Tuning a nanobody against a Flavobacterium shikimate kinase

The surface this nanobody covers on shikimate kinase, from an unclassified Flavobacterium, takes in parts of two helices, the loop and strand between them, and a neighboring loop. One helix offers mostly polar side chains, the other is rich in glutamate, and some hydrophobic residues lie in between. All structures and binding effects here come from computation rather than measurement.

Target sequence: MKKIVLLGYMGCGKSTIAKSLSQKKQIPFIDLDEYIEEKAKLSVKAIFEQLGEIKFRKMEHEAFVELLQLNQSIIIGLGGGTPCYANNHELLKGENVEAIYLKASIATLFSRLSPNKSKRPLIAHMNDEQMKEFIAMHLFERSYFYNQATYVVSVDERTIEQTVVDIEAVLA

Starting nanobody: QVQLVESGGGLVQAGGSLRLSCAASGSISSFSFIGWYRQAPGKQRELVAAIFDSGIINYADSVKGRFTLSRDNAKNTVYLQMNSLKPEDTAVYYCNVLRAGSYWGQGTQVTVSS

This is the structural model for those sequences.
């Protein structure tokens, strides 16, 4: 049973890509944060606020392990921070796990995040220059963990359909 | 927790039709996936038809044009209309839902005689 794991920085297009890949491969897609929210009956934001980050990261790790153990093929979309905590990056290398880092340039990430920055607490208050600098530093801090994925697929100047074809090529 | 109950299986002659039902004990409106799988003796379980998170319905090539998946969200029920049945459609058919877990029905036997 194959587990396809998609990861990347916020704004990389993971959810849209995962939904398209899911339809094309006829493999169900689960977003890890949404899975956690449904189990907890709380948003991720509410979990952080009411239970704290340590509790969230434990819930995140347990949910990721649970999904990797399902007796069916699935596509799992990780939160941007998921690989970076609780040694989750080591789970990317498991048997029957195909982990793909959806890599976007700072320019691509900025262009995709800027229109809706108010919905993301980390960047909601930033001007354009602050936002680009934050993305660059934050991505640098996370790059070690993202690069633990088996494959890297660029999303720069690619349509969703082209990215899905690229993903299929590395899984072949 | 979601409980799923399949019904509508049975014995049918080749060329015949059956309609499978999968009744869910809870709401299916926030699902990430609803699907029908089948498993023939000595074979791996395979996806037959599904509603994906996008809302799009896909079918396995072997059943395309013969099977139709539909749902009634008010009744929390998913249907698989199976027409022009062939002996190779003989299998146990399972309903599966992904929502805070993976939930499977008990299976319903479909037997297509030649």
């Amino acid at each position: 049973m194959k587990k396809i794991v998609l990861l990347g920085y916020m704004g990389c297009g993971k959810s849209t890509i995962a939904k398209s890949l899911s339809q094309k491969k006829q493999i169900p897609f689960i977003d890890l944060d949404e899975y956690i929210e449904e189990k907890a009956k709380l948003s991720v934001k509410a979990i952080f606020e009411q239970l704290g980050e340590i509790k969230f990261r434990k819930m995140e790790h347990e949910a990721f392990v649970e999904l990797l153990q399902l007796n069916q093929s699935i596509i799992i979309g990780l939160g941007g921070g998921t690989p970076c905590y609780a040694n989750n990056h080591e789970l990317l290398k498991g048997e029957n796990v195909e982990a793909i880092y959806l890599k976007a340039s700072i320019a691509t990430l900025f262009s995709r995040l800027s229109p809706n920055k108010s919905k993301r607490p980390l960047i909601a208050h930033m001007n354009d220059e602050q936002m680009k600098e934050f993305i660059a530093m934050h991505l640098f801090e996370r790059s070690y963990f993202y690069n633990q994925a088996t494959y890297v697929v660029s999303v720069d100047e690619r349509t969703i359909e082209q990215t899905v074809v690229d993903i299929e090529a590395v899984l072949a | 927790q979601v409980q799923l109950v399949e019904s509508g299986g049975g014995l049918v002659q080749a060329g015949g039709s059956l309609r499978l039902s999968c009744a869910a004990s809870g709401s299916i409106s926030s699902f990430s996936f609803i699907g029908w799988y089948r498993q023939a003796p000595g074979k791996q379980r395979e996806l037959v038809a599904a509603i994906f998170d996008s809302g799009i319905i896909n079918y396995a090539d072997s059943v395309k044009g013969r099977f139709t998946l539909s749902r009634d969200n008010a009744k929390n029920t998913v249907y698989l209309q199976m027409n022009s049945l062939k002996p190779e459609d003989t299998a146990v058919y399972y309903c599966n839902v992904l929502r805070a877990g993976s939930y499977w029905g008990q299976g319903t036997q479909v037997t297509v005689s030649s």

Numbering runs sequentially along each chain, with no antibody scheme. At the start, the binder's CDR2 lies against target S22, Q23 and Q26, while F33 in CDR1 rests on target P28. CDR3 spans target P28, I30, E38, K39, L70 and Q72. Each trial mutates the best design so far and is compared with it.

Trial 1 is S102I, and predicted affinity drops sharply. The CDR3 serine sits against target L70 and hydrogen bonds to Q72. Isoleucine is bulkier and cannot make that bond, which may be why the variant has no reliable placement on the target.

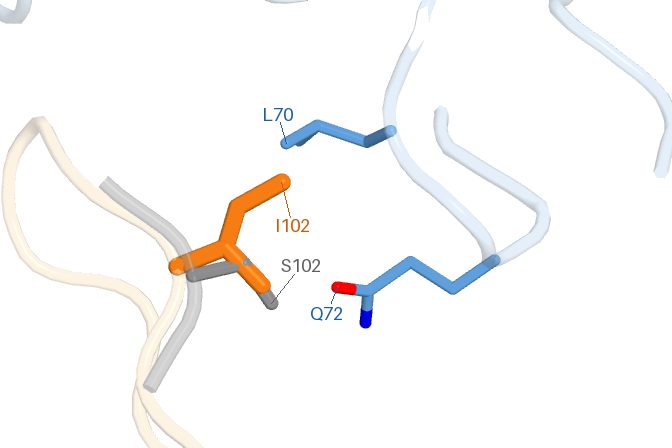
S102I laid onto the earlier design's pose near target L70 and Q72, with the old side chain gray, the new one orange and target residues blue. Each close-up shows one of several predicted models, with close polar atoms joined by dashes; the text follows the consensus of the predictions, so the two can differ.

Following A100R in trial 2, the complex shows greatly impaired binding in the prediction. The CDR3 alanine lies against target E38 and K39, and with arginine no dependable complex emerges. A long side chain may not fit with the loop in this arrangement.

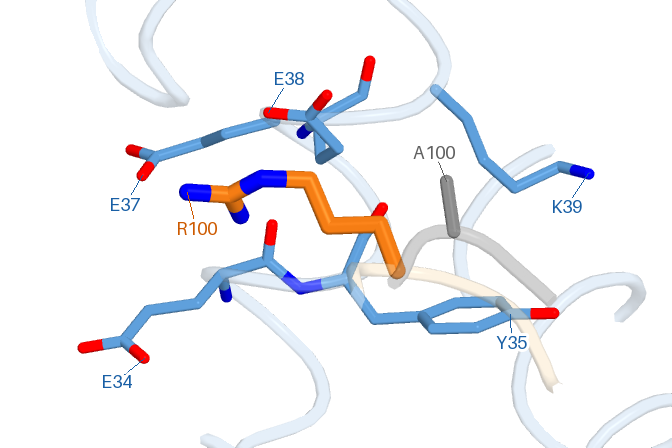
A100R laid onto the earlier design's pose, with target E34, Y35, E37, E38 and K39.

Once I56M is made in trial 3, the modelled interaction is weakened. This CDR2 position touches target Q23 with either residue, so the contacts do not explain the loss. Possibly the longer, more flexible methionine gains nothing from a polar neighbor.

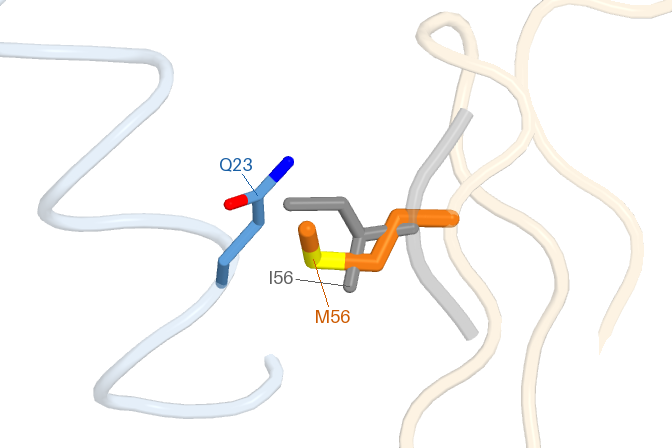
I56M beside target Q23.

Trial 4 combines A100R and S102I, and predicted recognition of the target improves, making this the best design so far. R100 leaves K39, lies along target E34 and E38, and forms salt bridges with E37 and E38. I102 gives up the Q72 hydrogen bond but adds target I30 and Y35 to its L70 contact, a good match for a hydrophobic side chain. Binder Y103 gains a hydrogen bond to E38, while binder Y59 loses its backbone bond to Q26 and L98 loosens from P28 and I30. Each mutation alone is strongly unfavorable, so the gain belongs to the pair, probably because together they support a shifted pose.

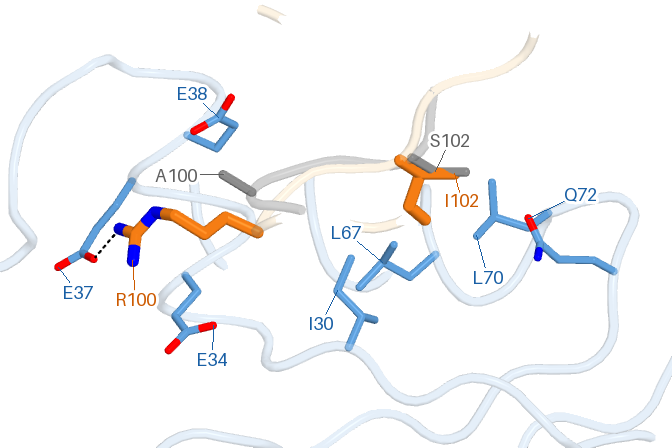
A100R and S102I, with the old binder laid onto the new pose, near target I30, E34, E37, E38, L70 and Q72.

With N58D and L98G in trial 5, the nanobody is predicted to be a much worse binder, and its position becomes uncertain. N58 in CDR2 rests on target Q26, and L98 in CDR3 brushes P28, F29 and I30. The new charge or the added loop flexibility could be responsible, but neither is tested alone.

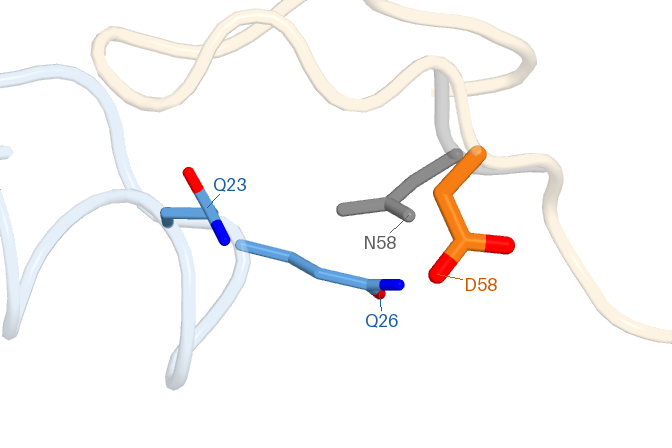
N58D laid onto the earlier design's pose, with target Q23 and Q26.

In trial 6, the computed effect of I102Y is strongly unfavorable. Isoleucine nestles among target I30, Y35 and L70, whereas the tyrosine variant finds no convincing fit. The patch probably lacks room for an aromatic ring.

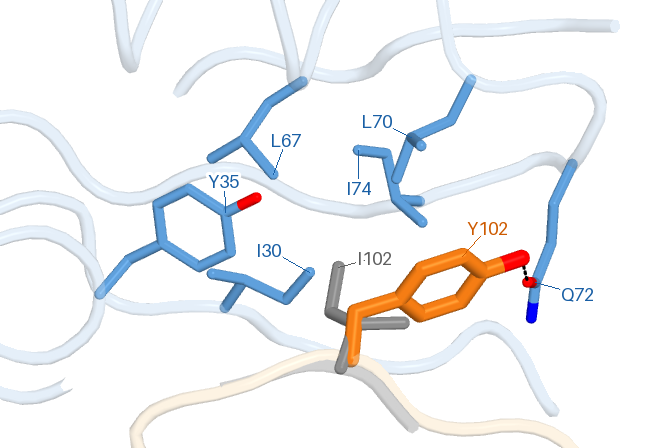
I102Y among target I30, Y35, L67, L70, Q72 and I74.

Trial 7 is I56T, and predicted affinity rises, so it is carried forward. Threonine touches target Q23 more lightly than isoleucine does, and binder framework residue R45 picks up a contact with target N71. Taken with the methionine result, this suggests that a small polar residue suits the spot beside Q23.

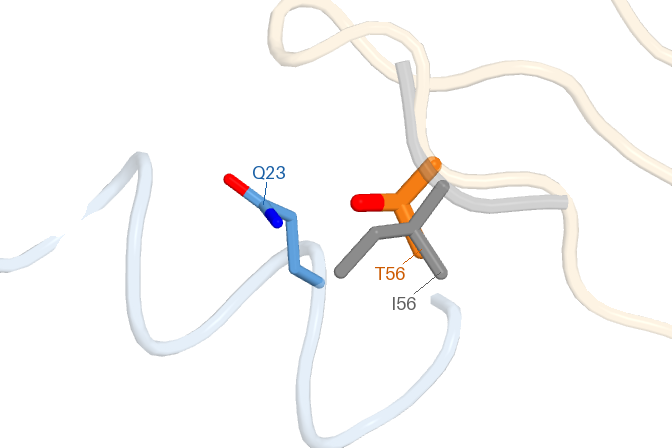
I56T next to target Q23.

Following F52N in trial 8, modelled binding is severely impaired. The CDR2 phenylalanine lies against target Q26, and the asparagine variant cannot be placed with confidence. A broad ring can cover the flat face of a glutamine, which a short amide presumably does poorly.

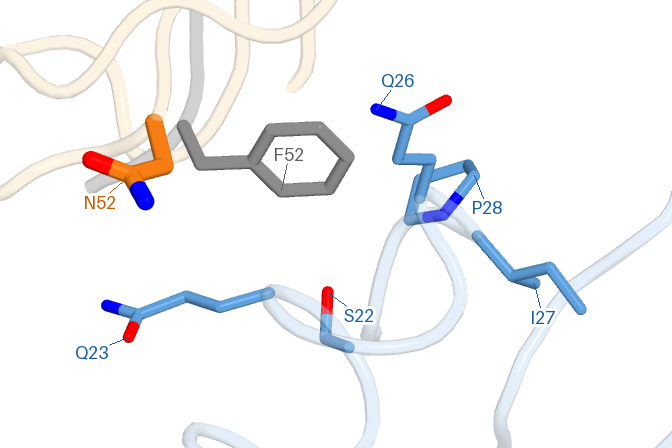
F52N with target S22, Q23, Q26, I27 and P28.

Once R100S is made in trial 9, the predicted interaction is badly undermined. In the best design so far, arginine lies along target E34 and E38 and forms salt bridges with E34 and E37. Serine only grazes I30, E34, Y35 and E38, and the binder's R45 loses target N71. Both reach and positive charge are gone, and these glutamates likely call for them.

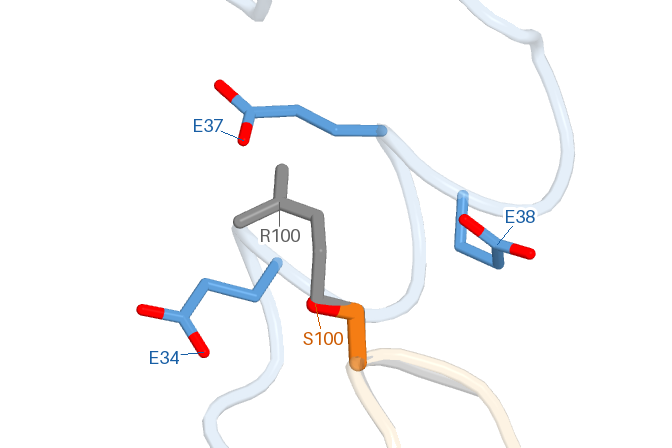
R100S facing target E34, E37 and E38.

Trial 10 pairs S54H with R100L, and computed recognition is far poorer, with no trustworthy pose. S54 in CDR2 hydrogen bonds to target Q23, and histidine may be too large there. Leucine, meanwhile, cannot replace the salt bridges of R100. The blame cannot be divided between them.

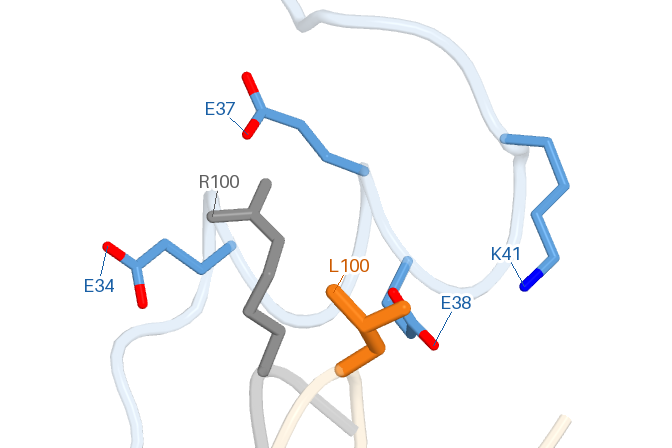
R100L laid onto the earlier design's pose, with target E34, E37, E38 and K41.

The R100K variant in trial 11 is predicted to bind about as well as the best design so far, which keeps its arginine. Lysine still lies along target E34 and E38, though without the salt bridges. A long, positive side chain near the acidic helix therefore seems to matter more than a particular ion pair.

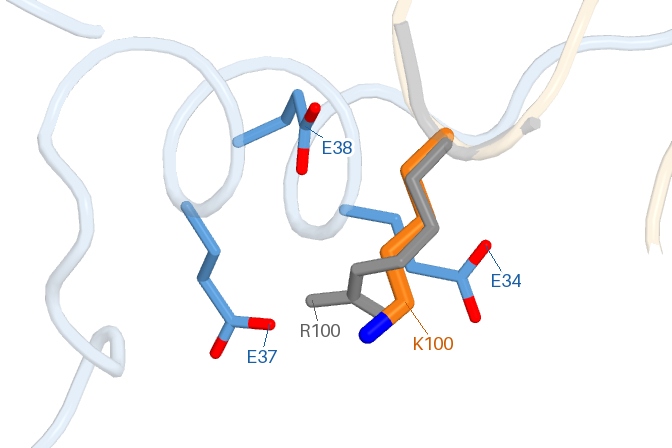
R100K alongside target E34, E37 and E38.

In trial 12, the predicted effect of R100I is heavily unfavorable, and no reliable complex forms in the model. Isoleucine is branched and uncharged, with nothing to offer the carboxylates of target E34 and E37. That supports the same reading of this position.

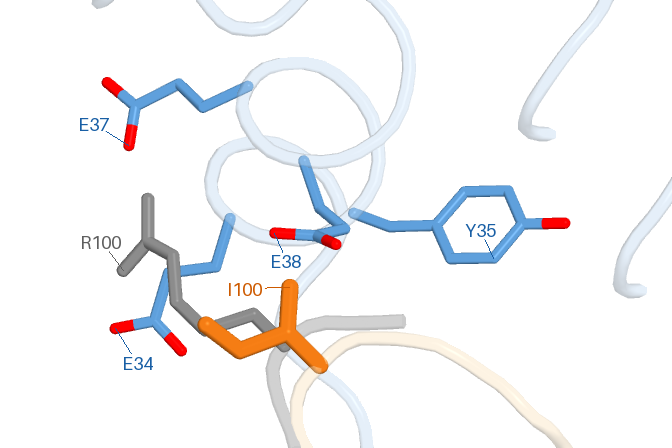
R100I near target E34, Y35, E37 and E38.

Trial 13 is G101K, and computed affinity falls steeply. This CDR3 glycine skims target I30, Y35 and E38, and with lysine the binding mode is unresolved. Positive charge evidently does not help everywhere near the glutamates, perhaps because the loop has little room here.

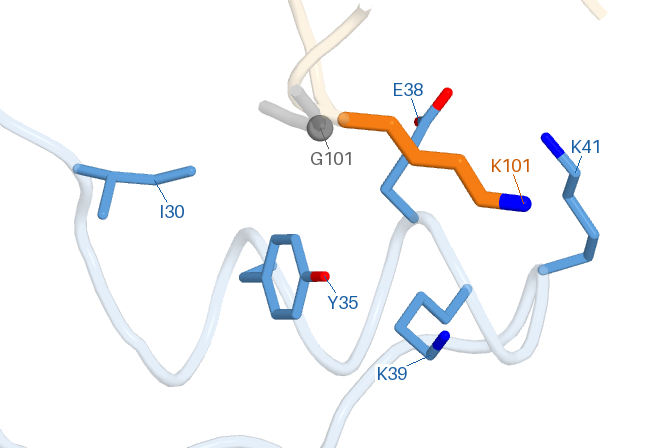
G101K laid onto the earlier design's pose, with target I30, Y35, E38, K39 and K41.

Following G101L in trial 14, the complex shows weaker predicted binding. Leucine makes fuller contact than glycine, against target Y35, E38 and K39, and binder L98 regains I30. However, R100 loses its salt bridge to E37, I102 loses Y35 and R45 loses N71. As with lysine, a bulky side chain here seems to disturb the fit of its neighbors.

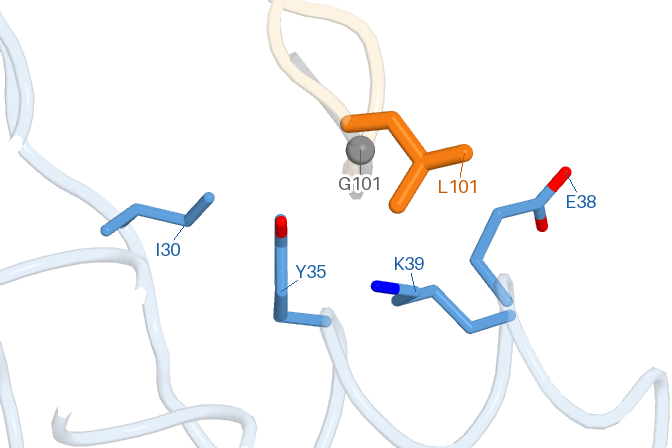
G101L with target I30, Y35, E38 and K39.

Once Y59N is made in trial 15, the modelled interaction is essentially preserved, and the mutation is not kept. This CDR2 tyrosine no longer has a steady target contact, and asparagine only brushes Q26, so little changes at the interface.

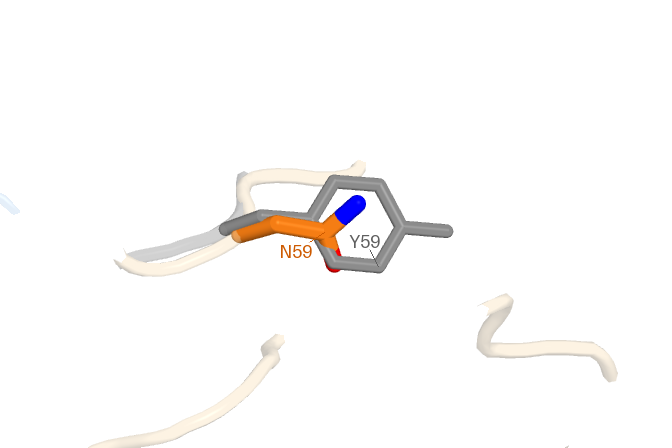
Y59N, with no target residue close enough to be drawn.

In the N58R variant of trial 16, predicted recognition is about equal to that of the best design so far, so asparagine stays. Both residues rest on target Q26. Binder R45 loses N71 at no clear cost, which suggests that this framework contact is not decisive.

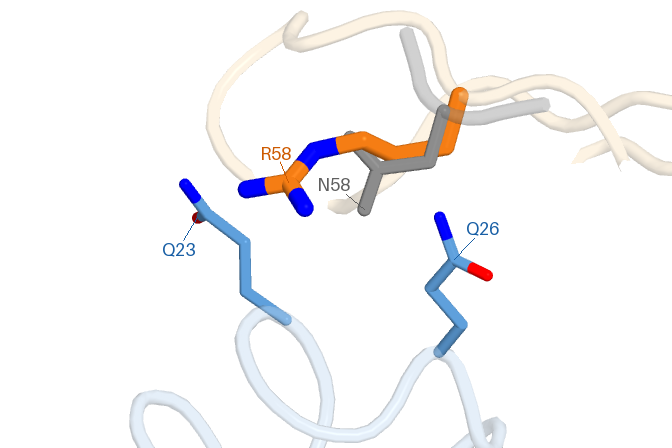
N58R beside target Q23 and Q26.

With L98I in trial 17, the nanobody is predicted to be a better binder, and the mutation is kept. Leucine lightly touches target P28, F29, I30, Q72 and I74, while isoleucine keeps only the light contacts with P28, F29 and I30. The contacts do not account for the gain, although a beta-branched residue might steady the base of CDR3.

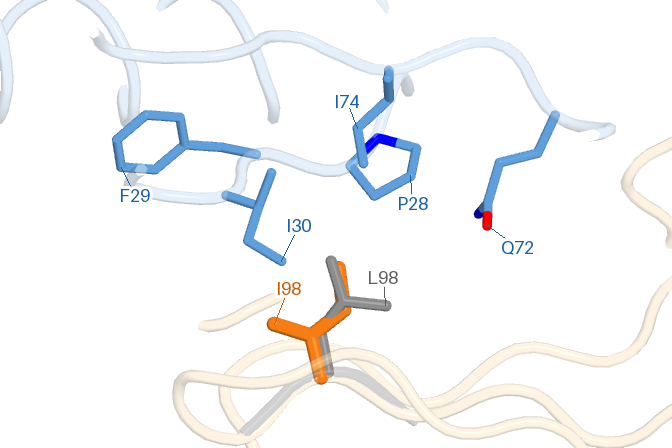
L98I near target P28, F29, I30, Q72 and I74.

The best design overall carries I56T, L98I, A100R and S102I. It is predicted to bind far better than the start, and its modelled interface is a confident one.

Final nanobody: QVQLVESGGGLVQAGGSLRLSCAASGSISSFSFIGWYRQAPGKQRELVAAIFDSGTINYADSVKGRFTLSRDNAKNTVYLQMNSLKPEDTAVYYCNVIRRGIYWGQGTQVTVSS

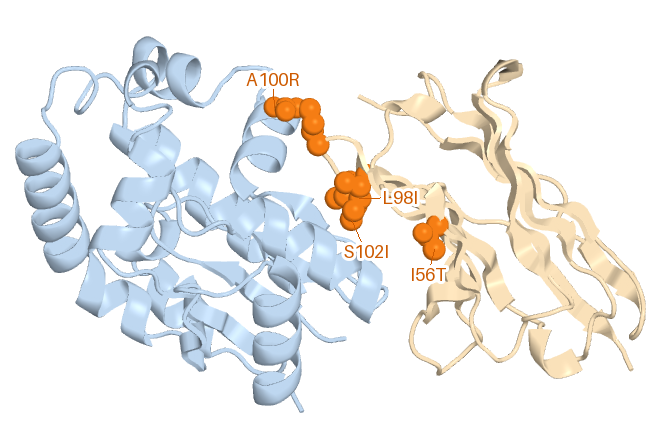
The whole final complex, with the target pale blue, the binder pale orange and the side chains that differ from the start as orange spheres.

The predictions favor a CDR3 that serves the target's acidic helix and the adjoining hydrophobic patch together. That means a long, positive residue at binder position 100, arginine or lysine, facing target E34, E37 and E38, and isoleucine at 102 against I30 and Y35. R100 and I102 help only when introduced as a pair. Glycine is preferred between them, and isoleucine edges out leucine at 98. In the final model, binder Y103 also hydrogen bonds to target E38.

On the polar side, the predictions favor the aromatic F52 over target S22, Q23 and Q26, with small hydroxyl residues at 54 and 56, both of which hydrogen bond to Q23 in the final model. Binder F33 covers target P28, and Y37, N96 and W104 gather around target Q72, though no trial tests these. Positions 58 and 59 tolerate arginine and asparagine, respectively. The changes to avoid are a short or hydrophobic replacement for R100, bulk at 101, tyrosine at 102, methionine at 56 and loss of the ring at 52.